User: A glycine in a loop between helices marks this site on a STAS domain-containing protein from Nocardioides.

Target: MTLTVRSSMSPPTVRVQVRGDLDLFSARRVGMRIDRARQQGCHQVLVDAGGVTFVNGSALGVFIRTLRALTEESGSMQFTSVSPSFERLCALTGIDTVLGLGSLTVPETPVDRGR

Starting minibinder: MKEELRKFAEEFLEVYKNGADLEEFLRVFRRFTNFVAKYGSEEVIDAAAKYAQLHEIIKTEEGQKELLRFIDEILELAQ

Predicted starting complex, target first:
């Protein structure tokens, strides 16, 4: 699925909605959108990744670097929603702790909570 | 930094020597990614990201070769 990114700036917050496939190249586009918002005074980033259909390790690396850049400026990045595939890769790799996904309740259907 | 990377490489090597068990690999890998995300250089983060899906093939001959390549990359970054 082709990546779509929508963002809405309300300084100091930017809300970024991501749908589709996250790989190195598409995740860089998300990172660039966040970087642009940072230059506009948005240091609190809220990411809705509930529509992510595919994600790989390279995409997670982009989010880690973005989080570190924000933290160095006393900003933050929080996920408001993540898809099951996003959460699963984060849990397998241990990135869920780094991105703070443990406090996020991922909506589950009754039949797919363990996947 | 460099000492911690060497210790992780040794842990991954032990996983390899013990038959590359999936759960042992994942346990070490999760500790590695948490360390790298907090303290690693961009080069180390990129290396971790490159191998983030190694678990999918860890039990195959190809996957075990990739594990050795991953260990080599960690050791090179530790120099």
């Amino acid at each position: 699925m082709t990546l779509t990114v929508r963002s809405s700036m309300s300084p100091p917050t930017v809300r970024v909605q991501v749908r589709g496939d996250l790989d190195l190249f598409s995740a860089r586009r998300v990172g660039m959108r966040i970087d642009r918002a940072r230059q506009q005074g948005c240091h609190q980033v809220l990411v809705d990744a509930g529509g992510v259909t595919f994600v790989n390790g390279s995409a997670l690396g982009v989010f880690i670097r973005t989080l570190r850049a924000l933290t160095e400026e006393s900003g933050s990045m929080q996920f408001t929603s993540v898809s099951p595939s996003f959460e699963r890769l984060c849990a397998l790799t241990g990135i869920d702790t780094v991105l703070g996904l443990g406090s996020l309740t991922v909506p589950e259907t009754p039949v797919d909570r363990g996947r | 930094m460099k000492e911690e990377l060497r210790k992780f490489a040794e842990e991954f090597l032990e996983v390899y020597k013990n038959g590359a068990d999936l759960e042992e690999f994942l346990r070490v890998f999760r500790r590695f990614t948490n360390f790298v995300a907090k303290y690693g250089s961009e080069e180390v983060i990129d290396a971790a990201a490159k191998y983030a899906q190694l678990h999918e093939i860890i039990k195959t001959e190809e996957g075990q070769k990739e594990l050795l390549r991953f260990i080599d990359e960690i050791l090179e970054l530790a120099q």

How should I read the results?

Expert: Every structure and binding effect here, however believable, is computed rather than measured. Each variant adds substitutions to the running best binder, initially the starting design, and is compared with it.

User: What about N34H with E42D? Binder Asn34 hydrogen-bonds to that glycine's backbone, target Gly94, and Glu42 rests against target Arg65.

Expert: The prediction is about level, so neither is kept. His34 retains the bond and adds one to target Thr97, while Asp42 still meets Arg65.

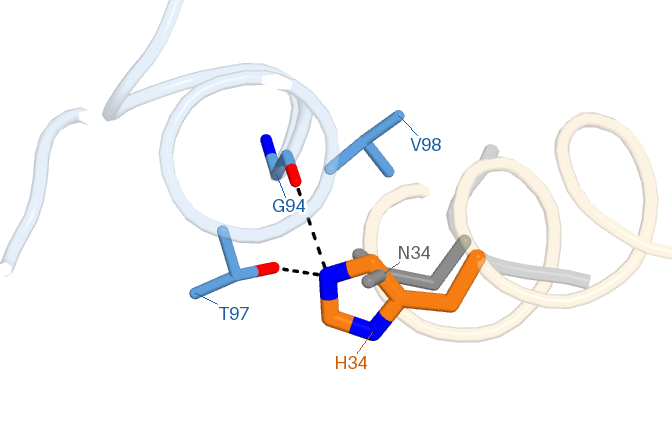
N34H near target Gly94, Thr97 and Val98, with the old side chain gray, the new orange and the target blue. Each close-up shows one of several predicted models, with close polar atoms joined by dashes; the discussion ignores those that don't recur across predictions.

User: And N34H with A48K? Asn34 bonds to target Gly94; Ala48 has no steady contact.

Expert: This variant comes out far behind in the prediction, with no reliable placement. Since His34 was tolerated before, suspicion falls on burying lysine's charge.

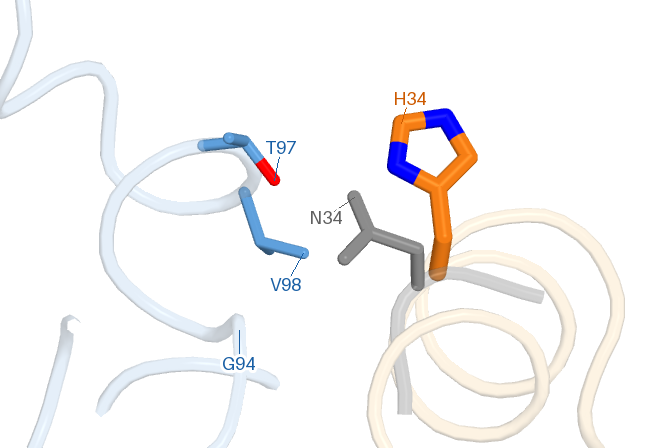
N34H beside target Gly94, Thr97 and Val98.

User: F29I and A49S? Phe29 lies against target Thr93; Ala49 grazes target Gly57, Ser58 and Gly61.

Expert: It is expected to be a weaker binder. Ser49 meets Ser58 and bonds to Gly61's backbone, but Ile29 hardly reaches Thr93, perhaps missing the ring's bulk.

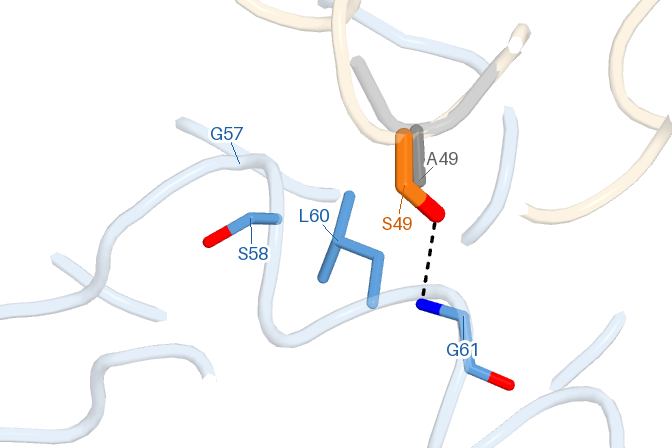
A49S with target Gly57, Ser58, Leu60 and Gly61.

User: N34D and Q53N? Asn34 bonds to target Gly94, and Gln53 leans on target Asn56.

Expert: A much weaker binder is expected, without a dependable pose. Aspartate cannot donate a hydrogen bond to a backbone carbonyl, and asparagine is shorter than glutamine; either could matter.

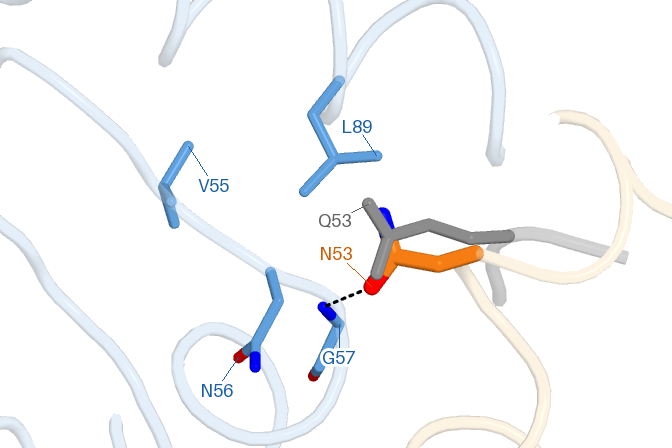
Q53N near target Asn56, Gly57 and Leu89.

User: N34Q, I45L and A49H? Asn34 bonds to target Gly94, Ile45 contacts Arg65 and Arg68, and Ala49 skims the target around Gly61.

Expert: They come out behind in the prediction. Gln34 keeps the bond, Leu45 shifts to target Ile64, and His49 presses on Gly57, Leu60 and Gly61. Histidine may be bulky for so close an approach.

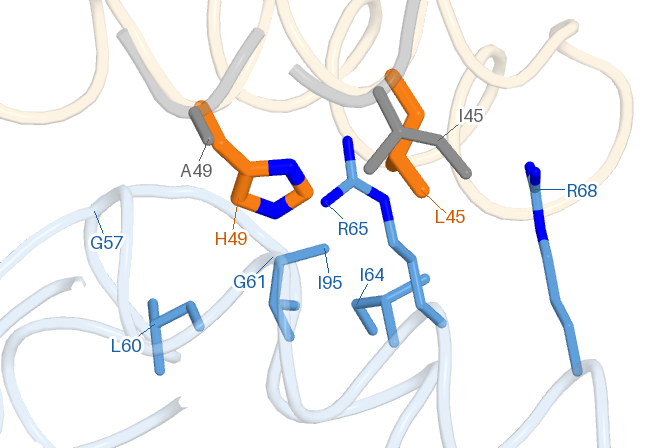
A49H and I45L with target Gly57, Gly61, Ile64 and Arg65.

User: N34Q, H55F and D72E? Asn34 bonds to target Gly94, His55 touches target Leu92, and Asp72 has no steady partner.

Expert: This is expected to be a much stronger binder and becomes the running best. Gln34 bonds to target Gly94 and Thr97, Phe55 covers Leu89 and Leu92, and Glu72 stays clear. Longer reach and a nonpolar ring against leucines plausibly both help.

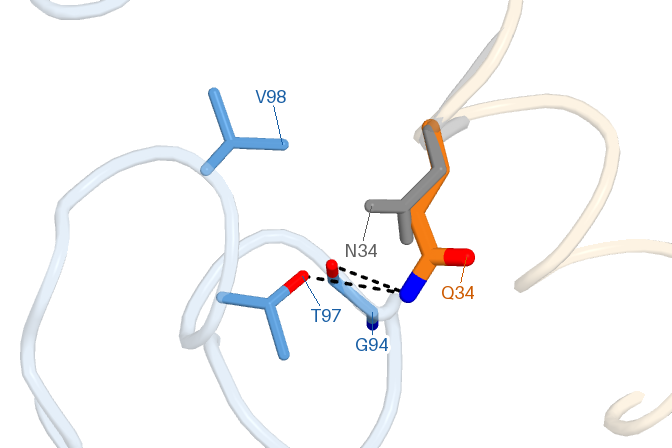
N34Q with target Gly94, Thr97 and Val98.

User: E42D and A49T? Glu42 meets target Arg65; Ala49 only brushes Gly57, Ser58 and Gly61.

Expert: The pair comes out ahead in the prediction and is carried forward. Asp42 stays against Arg65, and Thr49 settles on Gly61, possibly filling space left by glycine's missing side chain. Binder Gln34 loses its bond to Thr97.

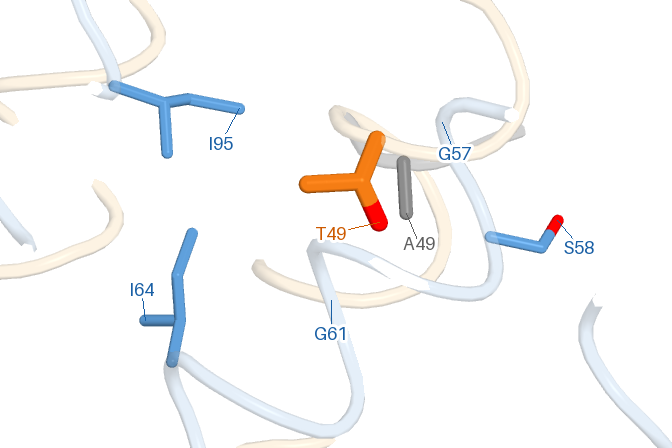
A49T with target Gly57, Ser58 and Gly61.

User: L26F, S41D and A52Q? Leu26 sits on target Leu92, Ser41 grazes Arg68, and Ala52 skims Gly57, Leu89 and Thr93.

Expert: They fall far behind in the prediction, and no convincing complex forms. Larger residues at 26 or 52 might crowd the interface, but the cause is unresolved.

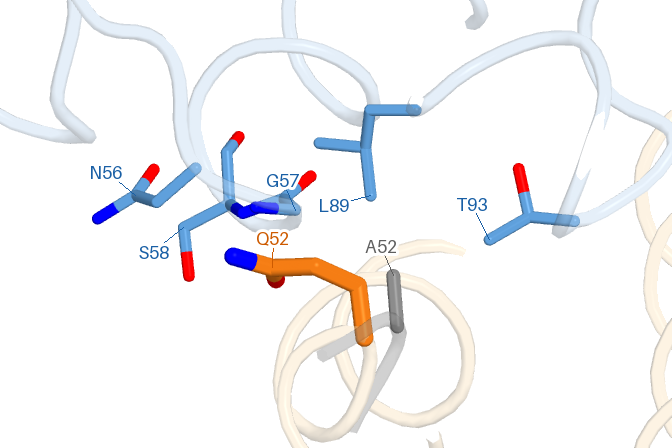
A52Q, laid onto the earlier design's pose, near target Gly57, Leu89 and Thr93.

User: L13Y and T49A? Leu13 has no steady target contact; Thr49 rests on target Gly61.

Expert: The expectation is a weaker binder. Tyr13 makes no steady contact either, and Ala49 only brushes Gly61. That supports threonine over alanine here, though tyrosine could disturb the binder's fold.

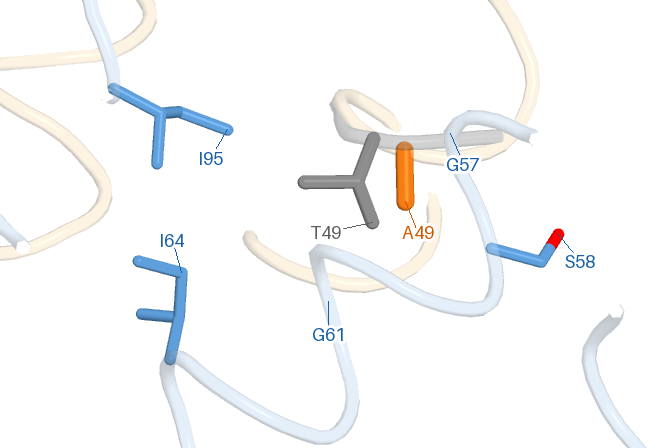
T49A with target Gly57, Ser58 and Gly61.

User: F29Y and R30E? Phe29 contacts target Thr93; Arg30 bonds to Leu92's backbone and lies along Leu92, Thr93 and Gly94.

Expert: The variant comes out behind in the prediction. Tyr29 keeps its contact, but Glu30 loses Leu92. Exposed carbonyls at a helix end likely suit a positive donor better than an acid.

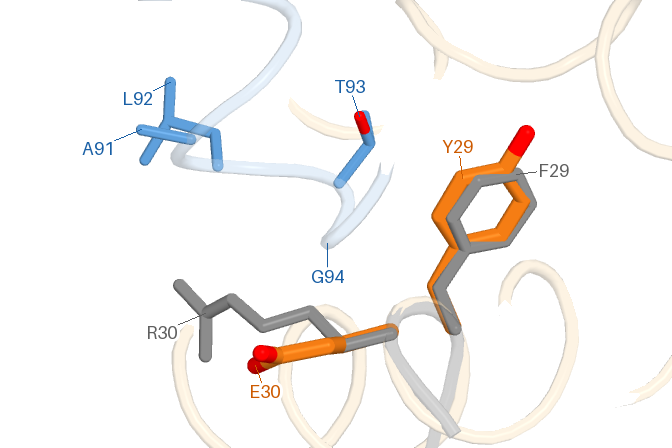
R30E and F29Y with target Ala91, Leu92, Thr93 and Gly94.

User: G40Q and T49N? Gly40's backbone bonds to target Arg68, and Thr49 sits on Gly61.

Expert: It is expected to be a far weaker binder, with no trustworthy pose. The binder's loop may need glycine's flexibility, or asparagine may fit poorly.

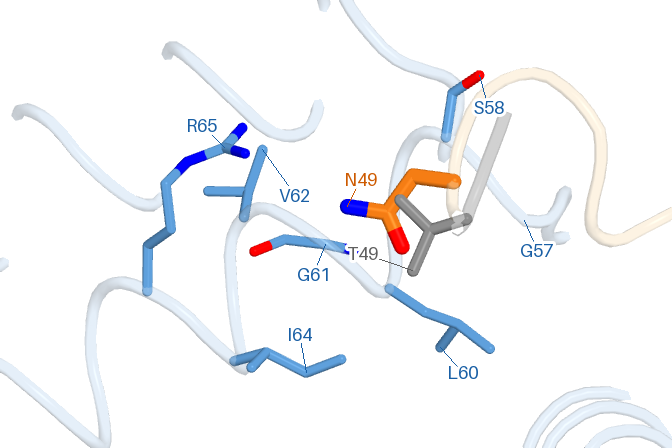
T49N near target Ser58, Gly61 and Arg65.

User: A48W and T49S? Ala48 lacks a steady contact; Thr49 touches target Gly61.

Expert: This one comes out ahead in the prediction and is the new running best. Trp48 nestles against target Leu60, Ile64, Thr93 and Ile95, while Ser49 makes only glancing contact. Covering that largely nonpolar patch is the likely gain.

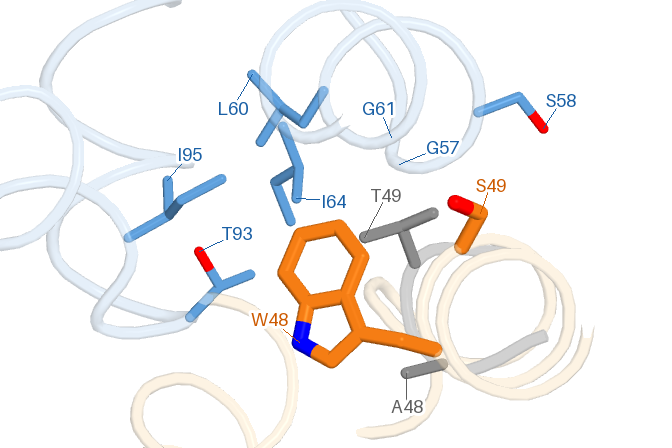
A48W and T49S with target Leu60, Gly61, Ile64, Thr93 and Ile95.

User: Q34N, W48H and F55H? Gln34 bonds to target Gly94 and Thr97, Trp48 covers the Ile64 patch, and Phe55 meets Leu89 and Leu92.

Expert: Together they are expected to give a weaker binder. Asn34 loses both bonds, His48 just grazes Ile64, and His55 keeps only Leu92. Each is smaller, so lost reach probably contributes.

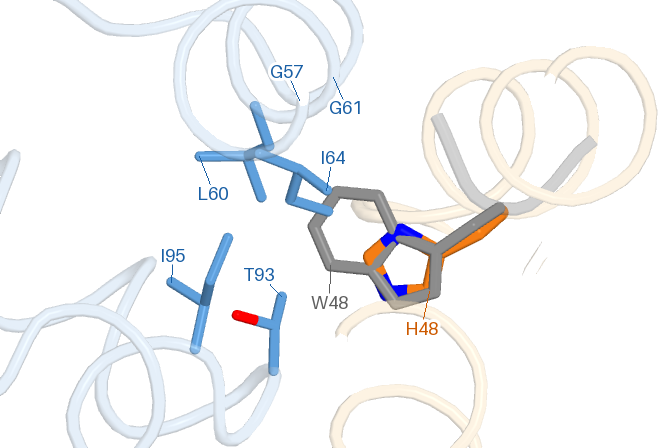
W48H with target Leu60, Ile64, Thr93 and Ile95.

User: Y39R and S41A? Tyr39 brushes target Arg68; Ser41 has no steady contact.

Expert: The prediction is essentially unchanged, so the running best stands. Arg39 also just brushes Arg68 and Ala41 stays clear, suggesting peripheral positions.

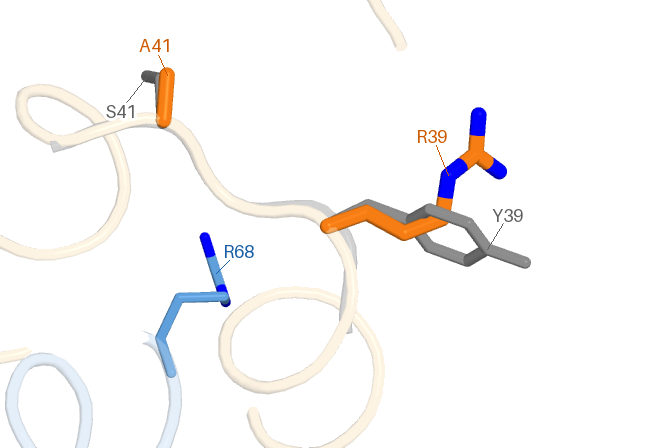
Y39R and S41A near target Arg68.

User: I45W and Q53T? Ile45 contacts target Ile64 and Arg65; Gln53 leans on Asn56 and bonds to Gly57's backbone.

Expert: These come out behind in the prediction. Trp45 reaches Ile64, Arg68 and Ile95 but leaves Arg65, and Thr53 loses both its interactions, probably being too short.

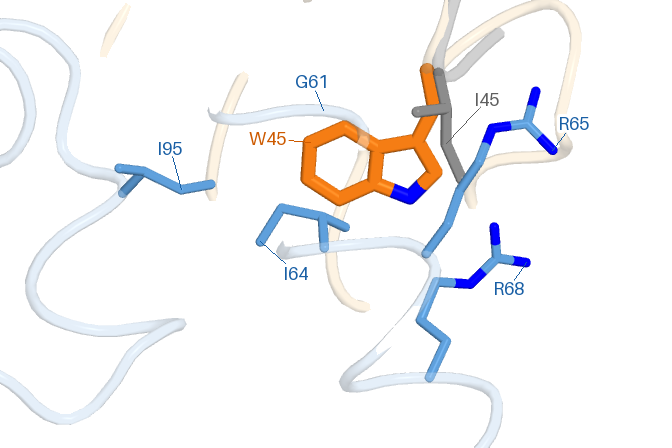
I45W with target Ile64, Arg65, Arg68 and Ile95.

User: Q53N and F55M? Gln53 engages target Asn56 and Gly57; Phe55 covers Leu89 and Leu92.

Expert: A far weaker binder is expected. Asn53 keeps both contacts, while Met55 trades Leu89 for Thr93. Those shifts hardly explain so large a drop, though both variants containing Q53N fare very poorly.

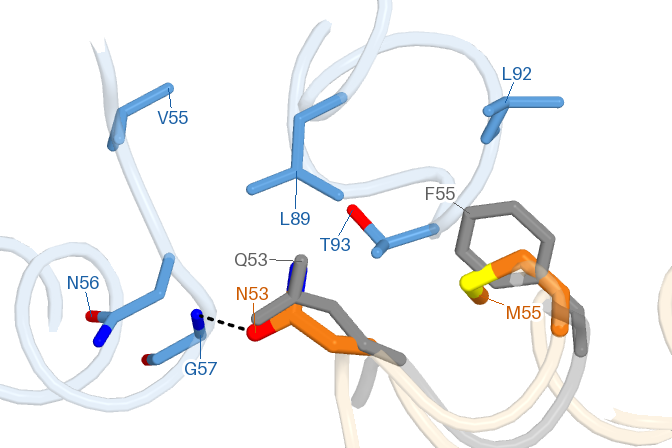
Q53N and F55M with target Asn56, Gly57, Leu89, Leu92 and Thr93.

User: Which design is best overall, and what does this target want?

Expert: The best carries N34Q, E42D, A48W, A49S, H55F and D72E. It has a confidently modelled interface and is expected to be a much stronger binder than the start.

Final sequence: MKEELRKFAEEFLEVYKNGADLEEFLRVFRRFTQFVAKYGSDEVIDAWSKYAQLFEIIKTEEGQKELLRFIEEILELAQ

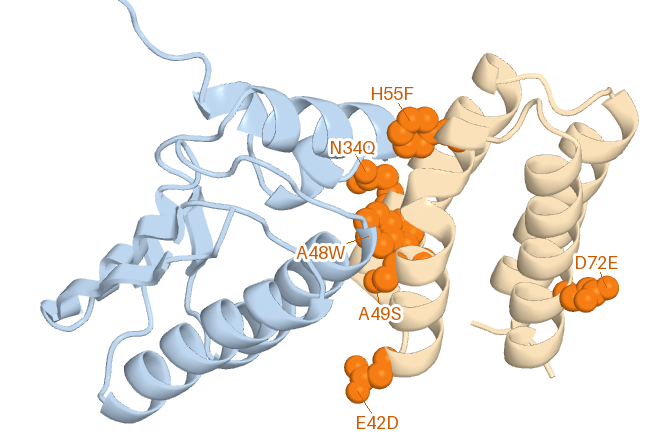
The whole final complex, target pale blue and binder pale orange, with side chains that differ from the start as orange spheres.

The predictions favor large nonpolar rings at the center: binder Trp48 against target Leu60, Ile64, Thr93 and Ile95, and Phe55 against Leu89 and Leu92. Binder Leu26 and Phe29 add packing on target Leu92 and Thr93.

They also favor hydrogen-bond donors facing the target's backbone: binder Arg30 to Ala91 and Leu92, Thr33 to Thr93, Gln34 to Gly94, and Gln53 to Gly57. At the edge, binder Ile45 and Asp46 hold target Arg65 through packing and a salt bridge, while Gly40's backbone meets target Arg68.

Binder position 49 seems to suit serine or threonine. The predictions discourage acids at 30 or 34, lysine at 48, bulk at 49 or 52, shortening Gln53 and replacing Gly40, although each was tried only alongside other substitutions.